# Mutating an antibody Fv against a RimI-like acetylase

The starting design was an antibody Fv modelled against a ribosomal protein S18 acetylase RimI-like enzyme from Pseudomonadota. Every structure and binding outcome here was predicted by computation, not measured.

Target sequence: MTVRRLLPADAEAYRALMLEGYTRHPDAFTSTAAEREALPLSWWQKRLDASPTADQVVFGAFEGDALVGAAGLQFQAREKARHKADLFGMYVAPSARGGGHGQKLVDVLLDEAAAREGVRIVQLTVTEGNAAAQTLYERCGFKPFGVEPYAVALGDAYLSKVHMWCAVAALD

Starting design, numbered sequentially along each chain: VH: QVQLVQSGAEVKKPGASVKVSCKAFGYTFTKYAMHWVRQAPGQGLEWVGWIGALRGITNYAQKFQGRVTMTRDTSISTAYMELSRLRSDDTAVYYCARGRTASPFQNALAYWGQGTMVTVSS VL: DIQMTQSPSSVSASVGDRVTIACRASQSINNFLNWYQQRPGKAPQLLIYAASNLQSGVPSRFSGSGSGTDFTLTINSLQPEDFATYYCQQSFTLTLTFGGGTKLEIK

Computed backbone of the complex, before any changes:
Amino acid sequence: MTVRRLLPADAEAYRALMLEGYTRHPDAFTSTAAEREALPLSWWQKRLDASPTADQVVFGAFEGDALVGAAGLQFQAREKARHKADLFGMYVAPSARGGGHGQKLVDVLLDEAAAREGVRIVQLTVTEGNAAAQTLYERCGFKPFGVEPYAVALGDAYLSKVHMWCAVAALD
Amino acid sequence: QVQLVQSGAEVKKPGASVKVSCKAFGYTFTKYAMHWVRQAPGQGLEWVGWIGALRGITNYAQKFQGRVTMTRDTSISTAYMELSRLRSDDTAVYYCARGRTASPFQNALAYWGQGTMVTVSS
Amino acid sequence: DIQMTQSPSSVSASVGDRVTIACRASQSINNFLNWYQQRPGKAPQLLIYAASNLQSGVPSRFSGSGSGTDFTLTINSLQPEDFATYYCQQSFTLTLTFGGGTKLEIK
Repeated sequence: MTVRRLLPADAEAYRALMLEGYTRHPDAFTSTAAEREALPLSWWQKRLDASPTADQVVFGAFEGDALVGAAGLQFQAREKARHKADLFGMYVAPSARGGGHGQKLVDVLLDEAAAREGVRIVQLTVTEGNAAAQTLYERCGFKPFGVEPYAVALGDAYLSKVHMWCAVAALD
Repeated sequence: QVQLVQSGAEVKKPGASVKVSCKAFGYTFTKYAMHWVRQAPGQGLEWVGWIGALRGITNYAQKFQGRVTMTRDTSISTAYMELSRLRSDDTAVYYCARGRTASPFQNALAYWGQGTMVTVSS
Repeated sequence: DIQMTQSPSSVSASVGDRVTIACRASQSINNFLNWYQQRPGKAPQLLIYAASNLQSGVPSRFSGSGSGTDFTLTINSLQPEDFATYYCQQSFTLTLTFGGGTKLEIK
């Protein structure tokens, strides 16, 4: 297993992986496969911008040359919120599950957040009832702090999200 | 002013363990990963692994997986590398090294300790 | 893991010469390639990071180039203190790997 930051050259593989994720797990993502499929390759390339100060960073997990998992951080630009980052877009392909890829991706993202100047906490959301994902995040040090009702529409139903946070700096 | 000071030379027998320390000065210890690199006499550099900054997450070269343990004590700004089940081909100088930037990823090793000679002889 | 192959394994040259050392990665590593100098009995010193950027304090006679799989370290106008072994190293992935080294001997 190899983990690294994704770059604009990875955009086609990243797009393919994430569209698979949106299709397989519509309850886990706020975006639909159709919405994201319609976006040009340049949109995906911009999400993977290589600047050290880019607003987003995405890490990929690889088995050989195959991209099998991804997760990202969104940094907050607004002055009063710049101490926060959001973990987003976590997906591991079924063929690679049970290999520790999800844990490794979260761990490297927390380390990257801790290295970013001024960042003190990371937040994320997970669909209520997704016990596997919530257990993974709790093992990485995340704690729940709220439940957002009516967070995602799925067909005729609405799903709640659990909001979680983790410190990446001393809070004393 | 960044300085990495390592523990002294060690002589060990095959089958034993060794624990090398690396004390850091001149920077915020928990913001940076610590790498370990070894060099057998007359040979090239070989990366052993790294231990992450605040969270203590470790990543080892496949060759050392199962024999190496990296730890740190943030209260004294010290990183450790322990290598077990020593063999004669583990005889090497062991270096600690810190990255040029705080990120543990996609980084270059800008600061190096003086090295610790570990000799494994029967 | 990504294998790094350096060539030549050794080179002899005279003061004032231009020397070129090659490094090849087993897969694309974009520009995440670093170069180190190691003098006998000393710890390695970083020369070049991200393929082409000189580390602070490194003389301008050193330069790096390349991207993808093929990289080059060039020393223009070789000096006596450049007698050393040179290593490339990829930092593209979580696990780092070094090249085998190139020993530069000054005639």

The heavy chain lay along a target helix, with CDR-H2 against Lys104, Asp107 and Leu110, CDR-H1 at Ala114, and CDR-H3 against Val108, Glu112 and Ala115. The light chain covered the target's N-terminal strand and neighbouring Leu7. This design was the first lead, and each step was compared with the current lead.

## Step 1: heavy-chain R55L and light-chain L94M

Heavy-chain Arg55 formed a salt bridge with target Asp107, touched Leu110 and hydrogen-bonded to the Cys140 backbone. Light-chain Leu94 paired backbones with target Val3 and touched Val3 and Lys104. Predicted binding was sharply reduced, and both mutations were dropped. No reliable pose emerged, and neither mutation could be blamed separately.

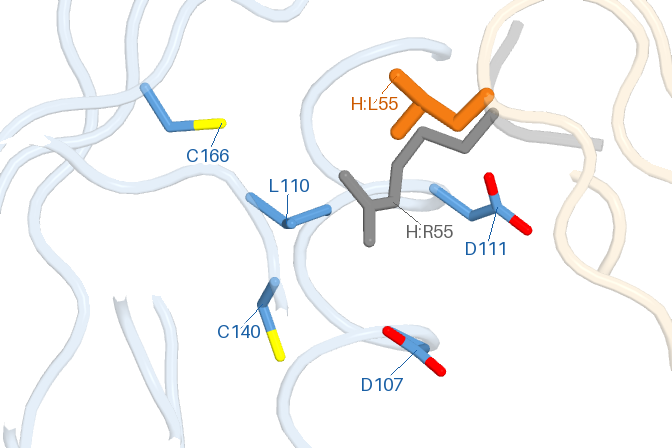
Heavy-chain R55L near target Asp107, Leu110 and Cys140, with the old side chain gray, the new one orange and target residues blue. Each close-up shows one of several predicted models, with close polar atoms joined by dashes; the text follows the consensus of the predictions, so the two can differ.

## Step 2: light-chain Q27K

Gln27 grazed target Asp65. With lysine, predicted binding was essentially unchanged, so glutamine stayed. Lys27 formed a salt bridge with Asp65, perhaps too exposed to water to add much.

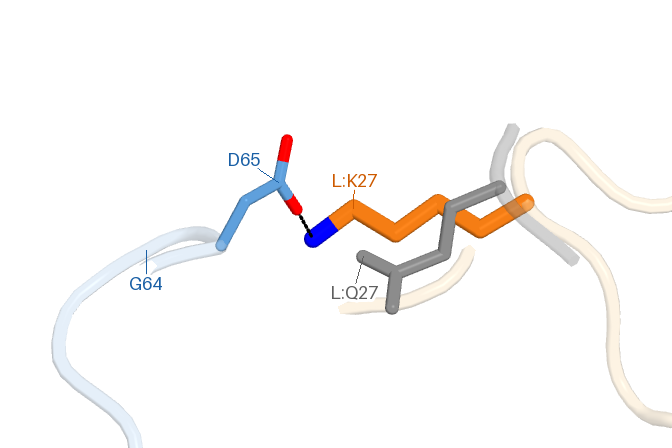
Light-chain Q27K beside target Gly64 and Asp65.

## Step 3: heavy-chain I57Y and light-chain L94F

Heavy-chain Ile57 rested on target Asp107, and light-chain Leu94 on target Val3 and Lys104. The pair scored far below the current lead and was discarded. The complex could not be modelled with confidence; either aromatic ring may have been too bulky.

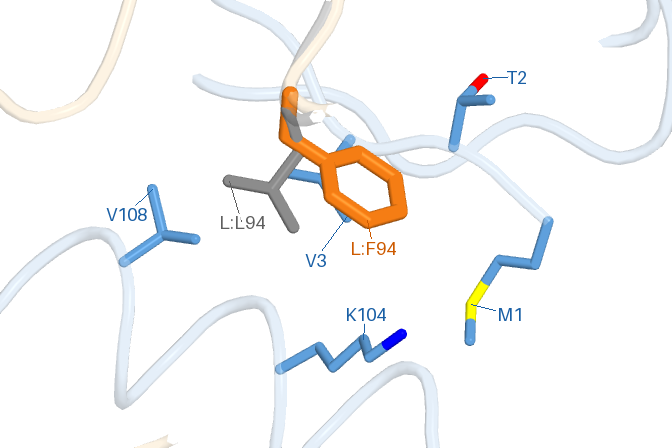
Light-chain L94F near target Val3, Lys104 and Val108.

## Step 4: heavy-chain N107S

Asn107, in CDR-H3, had no lasting contact with the target. Serine underperformed in silico and was not kept. It made no steady contact either, so the contacts left the loss unexplained.

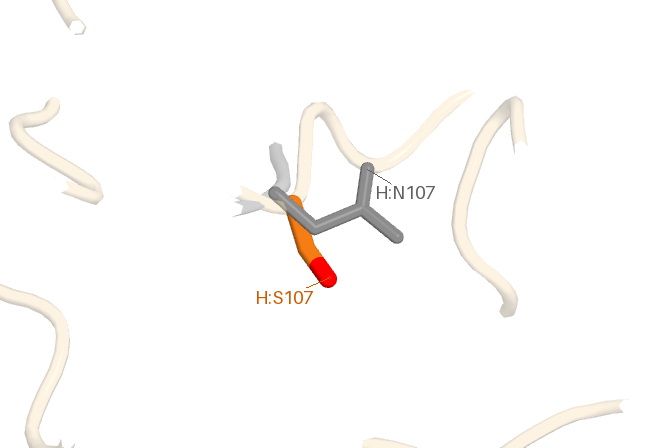
Heavy-chain N107S, with no target residue close enough to draw.

## Step 5: heavy-chain L54F

Leu54, in CDR-H2, leaned on target Val168. The mutation was computed to be favorable and entered the current lead. Phe54 reached target Leu110, Ala114 and Ala167 as well as Val168, suggesting that the ring covered this nonpolar patch more fully.

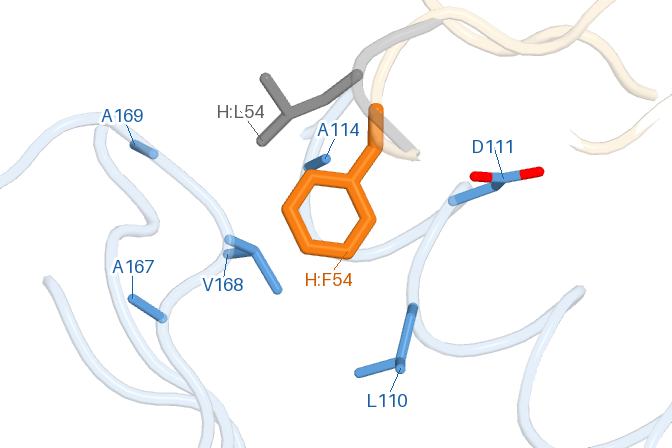
Heavy-chain L54F among target Leu110, Ala114, Ala167 and Val168.

## Step 6: heavy-chain S103N and Q106E

In CDR-H3, Ser103 hydrogen-bonded to target Glu112, and Gln106 lay against target Arg5. The modelled interface deteriorated severely, and the pair was rejected. Glutamate might have seemed a natural partner for Arg5, but there was no trustworthy pose to show what either mutation did.

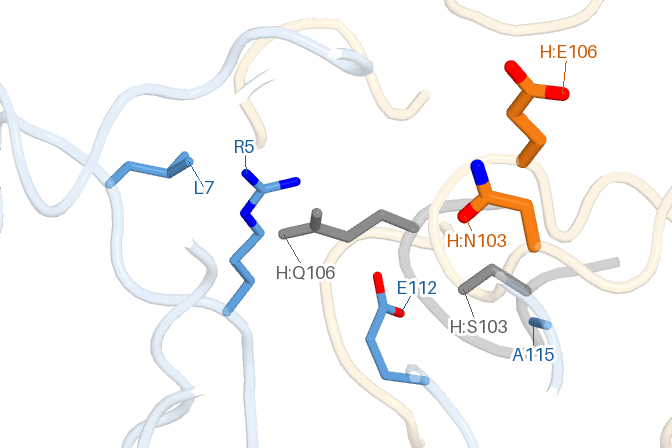
Heavy-chain S103N and Q106E with target Arg5, Leu7, Glu112 and Ala115.

## Step 7: heavy-chain S103T

Ser103, the partner of target Glu112, became threonine. Predicted binding held level, and serine stayed. Thr103 made the same hydrogen bond, consistent with its retained hydroxyl.

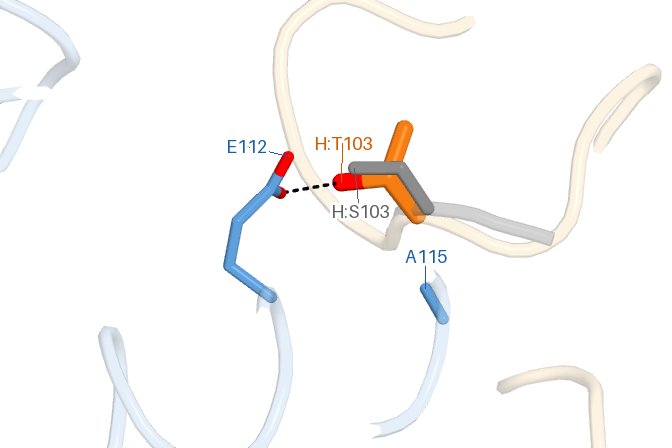
Heavy-chain S103T beside target Glu112 and Ala115.

## Step 8: heavy-chain R55K

Arg55 paired with target Asp107 and touched Cys140, bonding to its backbone. Lysine scored about level with the current lead and was not adopted. It lost the salt bridge but kept the Cys140 bond, lay against target Asp107, Leu110 and Asp111, and bonded to Asp111 through its backbone. The salt bridge appeared replaceable.

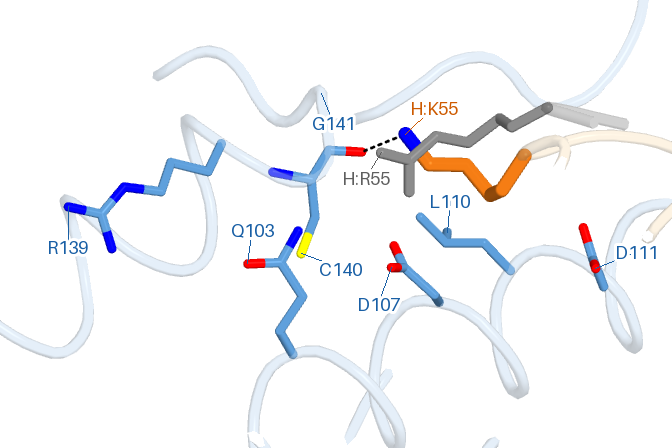
Heavy-chain R55K near target Asp107, Leu110, Asp111 and Cys140.

## Step 9: heavy-chain R55G and light-chain L94I

Heavy-chain Arg55 engaged target Asp107 and Cys140, while light-chain Leu94 paired backbones with target Val3. Predicted binding barely moved, and the current lead stood. Gly55 had no stable contact, Ile94 kept the backbone bond and touched Val3, and heavy-chain Phe105 reached target Asp111. Arginine seemed dispensable here, casting suspicion on methionine in step 1, although that step preceded L54F and put leucine at 55.

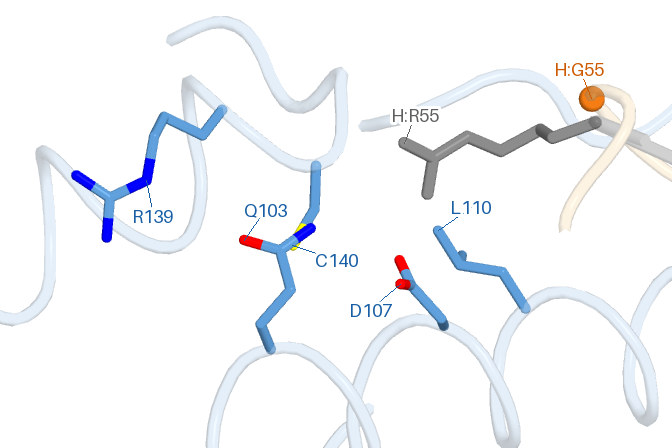
Heavy-chain R55G near target Asp107, Leu110 and Cys140.

## Step 10: heavy-chain A53R and A102P

Ala53, in CDR-H2, had no steady target contact; Ala102, in CDR-H3, touched target Ala115. The double mutant outperformed the current lead in silico and replaced it. Arg53 lay against target Asp111 and Ala115, adding a salt bridge and backbone-mediated hydrogen bonds with Asp111. Pro102 only brushed Ala115, while heavy-chain Ser103 lost target Glu112 and light-chain Thr93 lost target Thr2. Charge pairing plausibly helped, but this step did not separate the mutations.

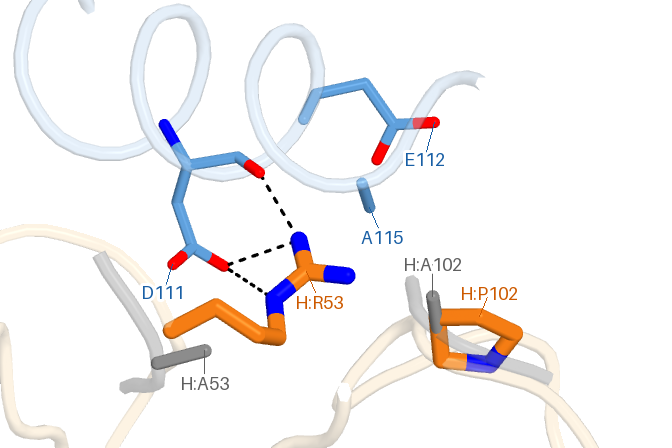
Heavy-chain A53R and A102P with target Asp111, Glu112 and Ala115.

## Step 11: light-chain N30D

Asn30, in CDR-L1, sat against target Leu7. Aspartate was computed to be neutral and was not retained. Similar in size, it kept that contact. Elsewhere, heavy-chain Arg53 gained a salt bridge with target Glu112 and light-chain Thr93 regained target Thr2, without evident benefit.

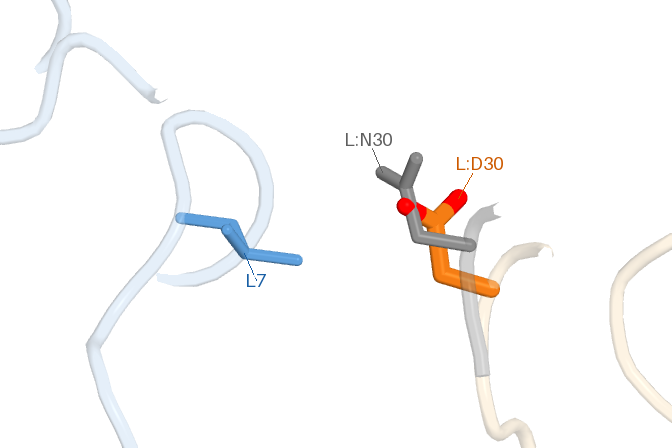
Light-chain N30D beside target Leu7.

## Step 12: light-chain F92W and L94F

In CDR-L3, Phe92 covered target Arg4 and Leu7, while Leu94 touched target Val3 and Val108. The pair was computed to be strongly unfavorable and was dropped. Both positions kept their contacts and Phe94 added target Thr2 and Lys104, but light-chain Asn30 lost Leu7. The extra bulk may have shifted the light chain; notably, both heavy losses involving aromatic pairs included L94F.

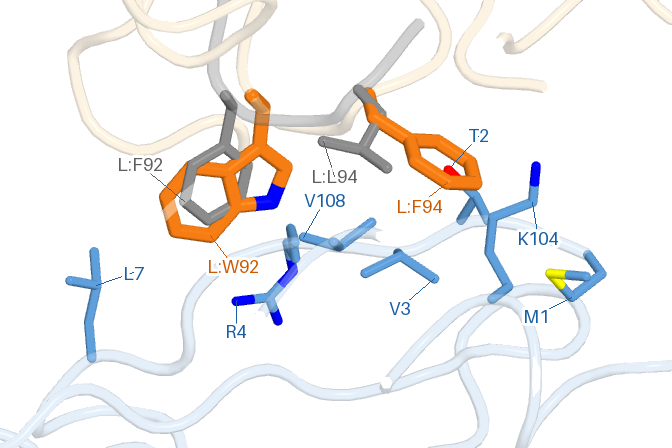
Light-chain F92W and L94F with target Val3, Arg4, Leu7, Lys104 and Val108.

## Step 13: heavy-chain I57Y

Ile57, against target Asp107, was now mutated alone. Predicted binding was reduced, so isoleucine stayed. Tyr57 still touched Asp107 and CDR-H3 gained contacts, but heavy-chain Arg55 lost its bond to target Cys140 and light-chain Leu94 left target Val108. The larger ring may have unsettled its neighbours.

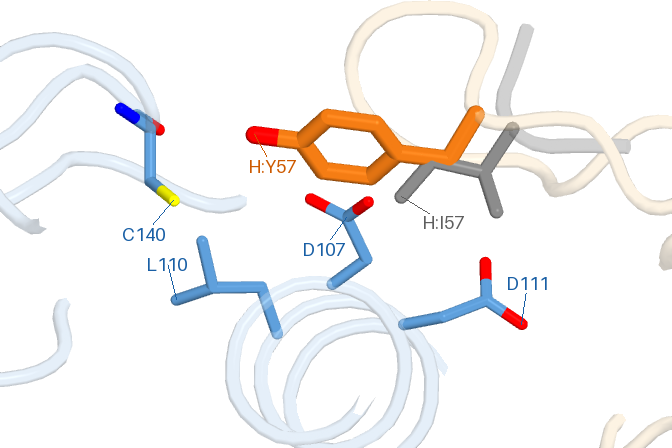
Heavy-chain I57Y near target Asp107, Leu110, Asp111 and Cys140.

## Step 14: light-chain N30S

Asn30, resting on target Leu7, was shortened to serine. The variant scored alongside the current lead, which was retained. Ser30 scarcely reached Leu7, suggesting that this contact mattered little.

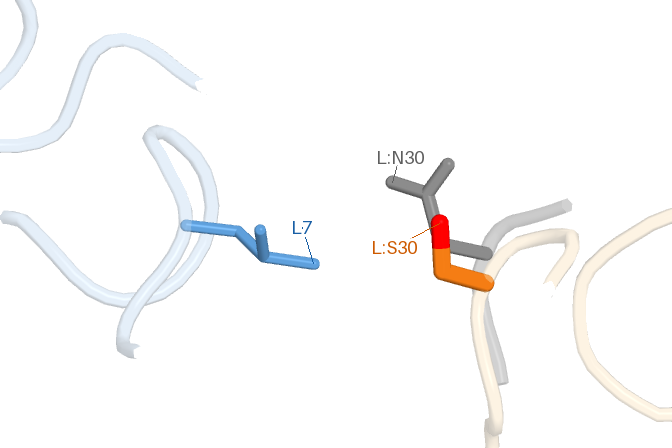
Light-chain N30S next to target Leu7.

## Step 15: heavy-chain R53W

Arg53 held target Asp111 through a salt bridge and hydrogen bonds, and touched Ala115. Tryptophan greatly underperformed in silico and was rejected. It touched only target Ala114, and heavy-chain Phe54 lost its backbone bond to Asp111. Contacts recovered elsewhere apparently could not replace the polar network around that carboxylate.

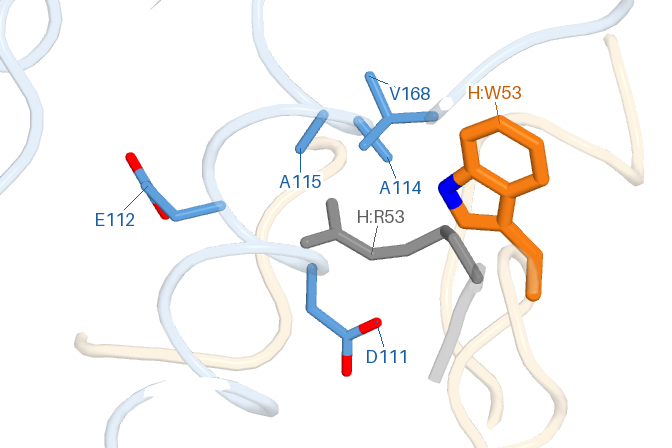
Heavy-chain R53W near target Asp111, Ala114 and Ala115.

## Step 16: heavy-chain P104S

Pro104, in CDR-H3, made only glancing contact with target Asp111. The modelled interface improved, and serine joined the current lead. Ser104 hydrogen-bonded to Asp111 and, through its backbone, to target Glu112. Serine offers a hydroxyl and a backbone NH that proline lacks, which probably suited these acids. CDR-H2 also gained packing on the helix, although Arg53 lost its bond to the Asp111 backbone and light-chain Leu94 lost target Val108.

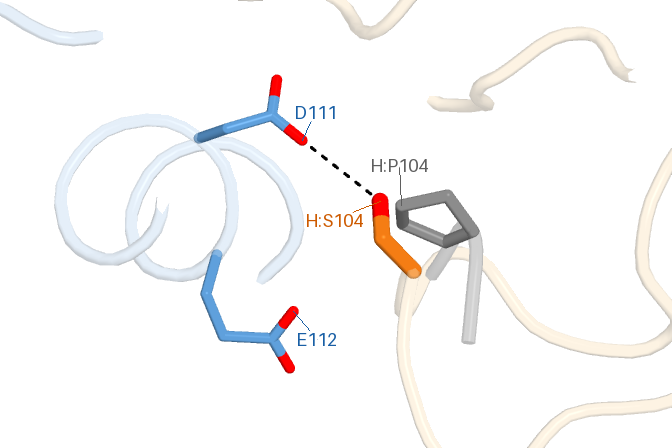
Heavy-chain P104S beside target Asp111 and Glu112.

## Step 17: light-chain L94Y

Leu94 touched target Val3 and paired with its backbone. Tyrosine scored below the current lead and was not kept. It preserved the backbone bond but traded Val3 packing for target Phe59 and Val108, plus a hydrogen bond to Glu112. As with phenylalanine, a ring seemed to fit poorly despite its added contacts.

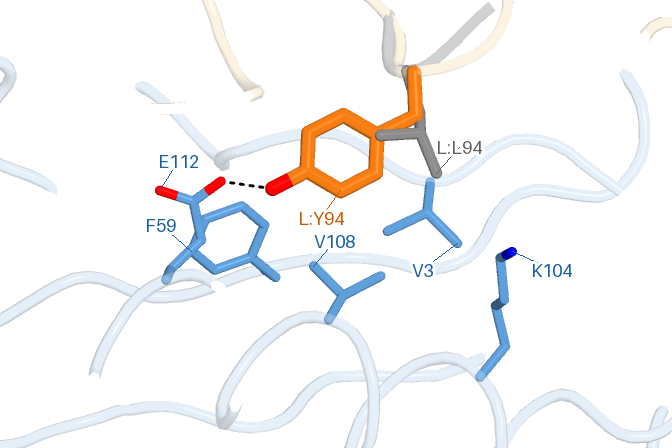
Light-chain L94Y among target Val3, Phe59, Val108 and Glu112.

## The final design: heavy-chain A53R, L54F, A102P and P104S

The best design came from step 16. It scored far above the start, with a confidently predicted interface.

Final sequence: VH: QVQLVQSGAEVKKPGASVKVSCKAFGYTFTKYAMHWVRQAPGQGLEWVGWIGRFRGITNYAQKFQGRVTMTRDTSISTAYMELSRLRSDDTAVYYCARGRTPSSFQNALAYWGQGTMVTVSS VL: DIQMTQSPSSVSASVGDRVTIACRASQSINNFLNWYQQRPGKAPQLLIYAASNLQSGVPSRFSGSGSGTDFTLTINSLQPEDFATYYCQQSFTLTLTFGGGTKLEIK

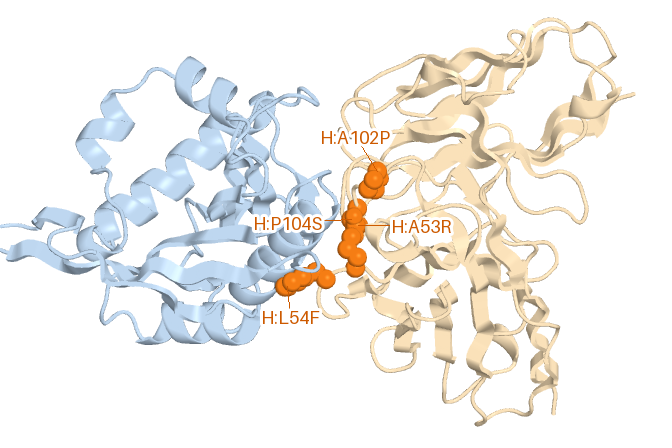
The whole final complex, with the target pale blue, the binder pale orange and side chains that differ from the start as orange spheres.

## What this target wants from a binder

The predictions favored polar partners for target Asp111 and Glu112: arginine at heavy-chain 53 and small hydroxyl residues at 103 and 104. Beside them, they favored phenylalanine at heavy-chain 54, over target Leu110 and Val168. Heavy-chain Pro102 was never tested alone. Heavy-chain Phe105 and light-chain Phe92 supplied aromatic packing on the target's N-terminal segment, while light-chain 94 paired backbones with target Val3 and fared best as leucine or isoleucine.

Light-chain 27 and 30 tolerated the changes tried, and heavy-chain 55 accepted lysine or, alongside light-chain L94I, glycine. The predictions disfavored tryptophan at heavy-chain 53, tyrosine at 57, serine at 107 and the S103N/Q106E pair. They also argued against aromatics at light-chain 94, although only tyrosine was tested alone there.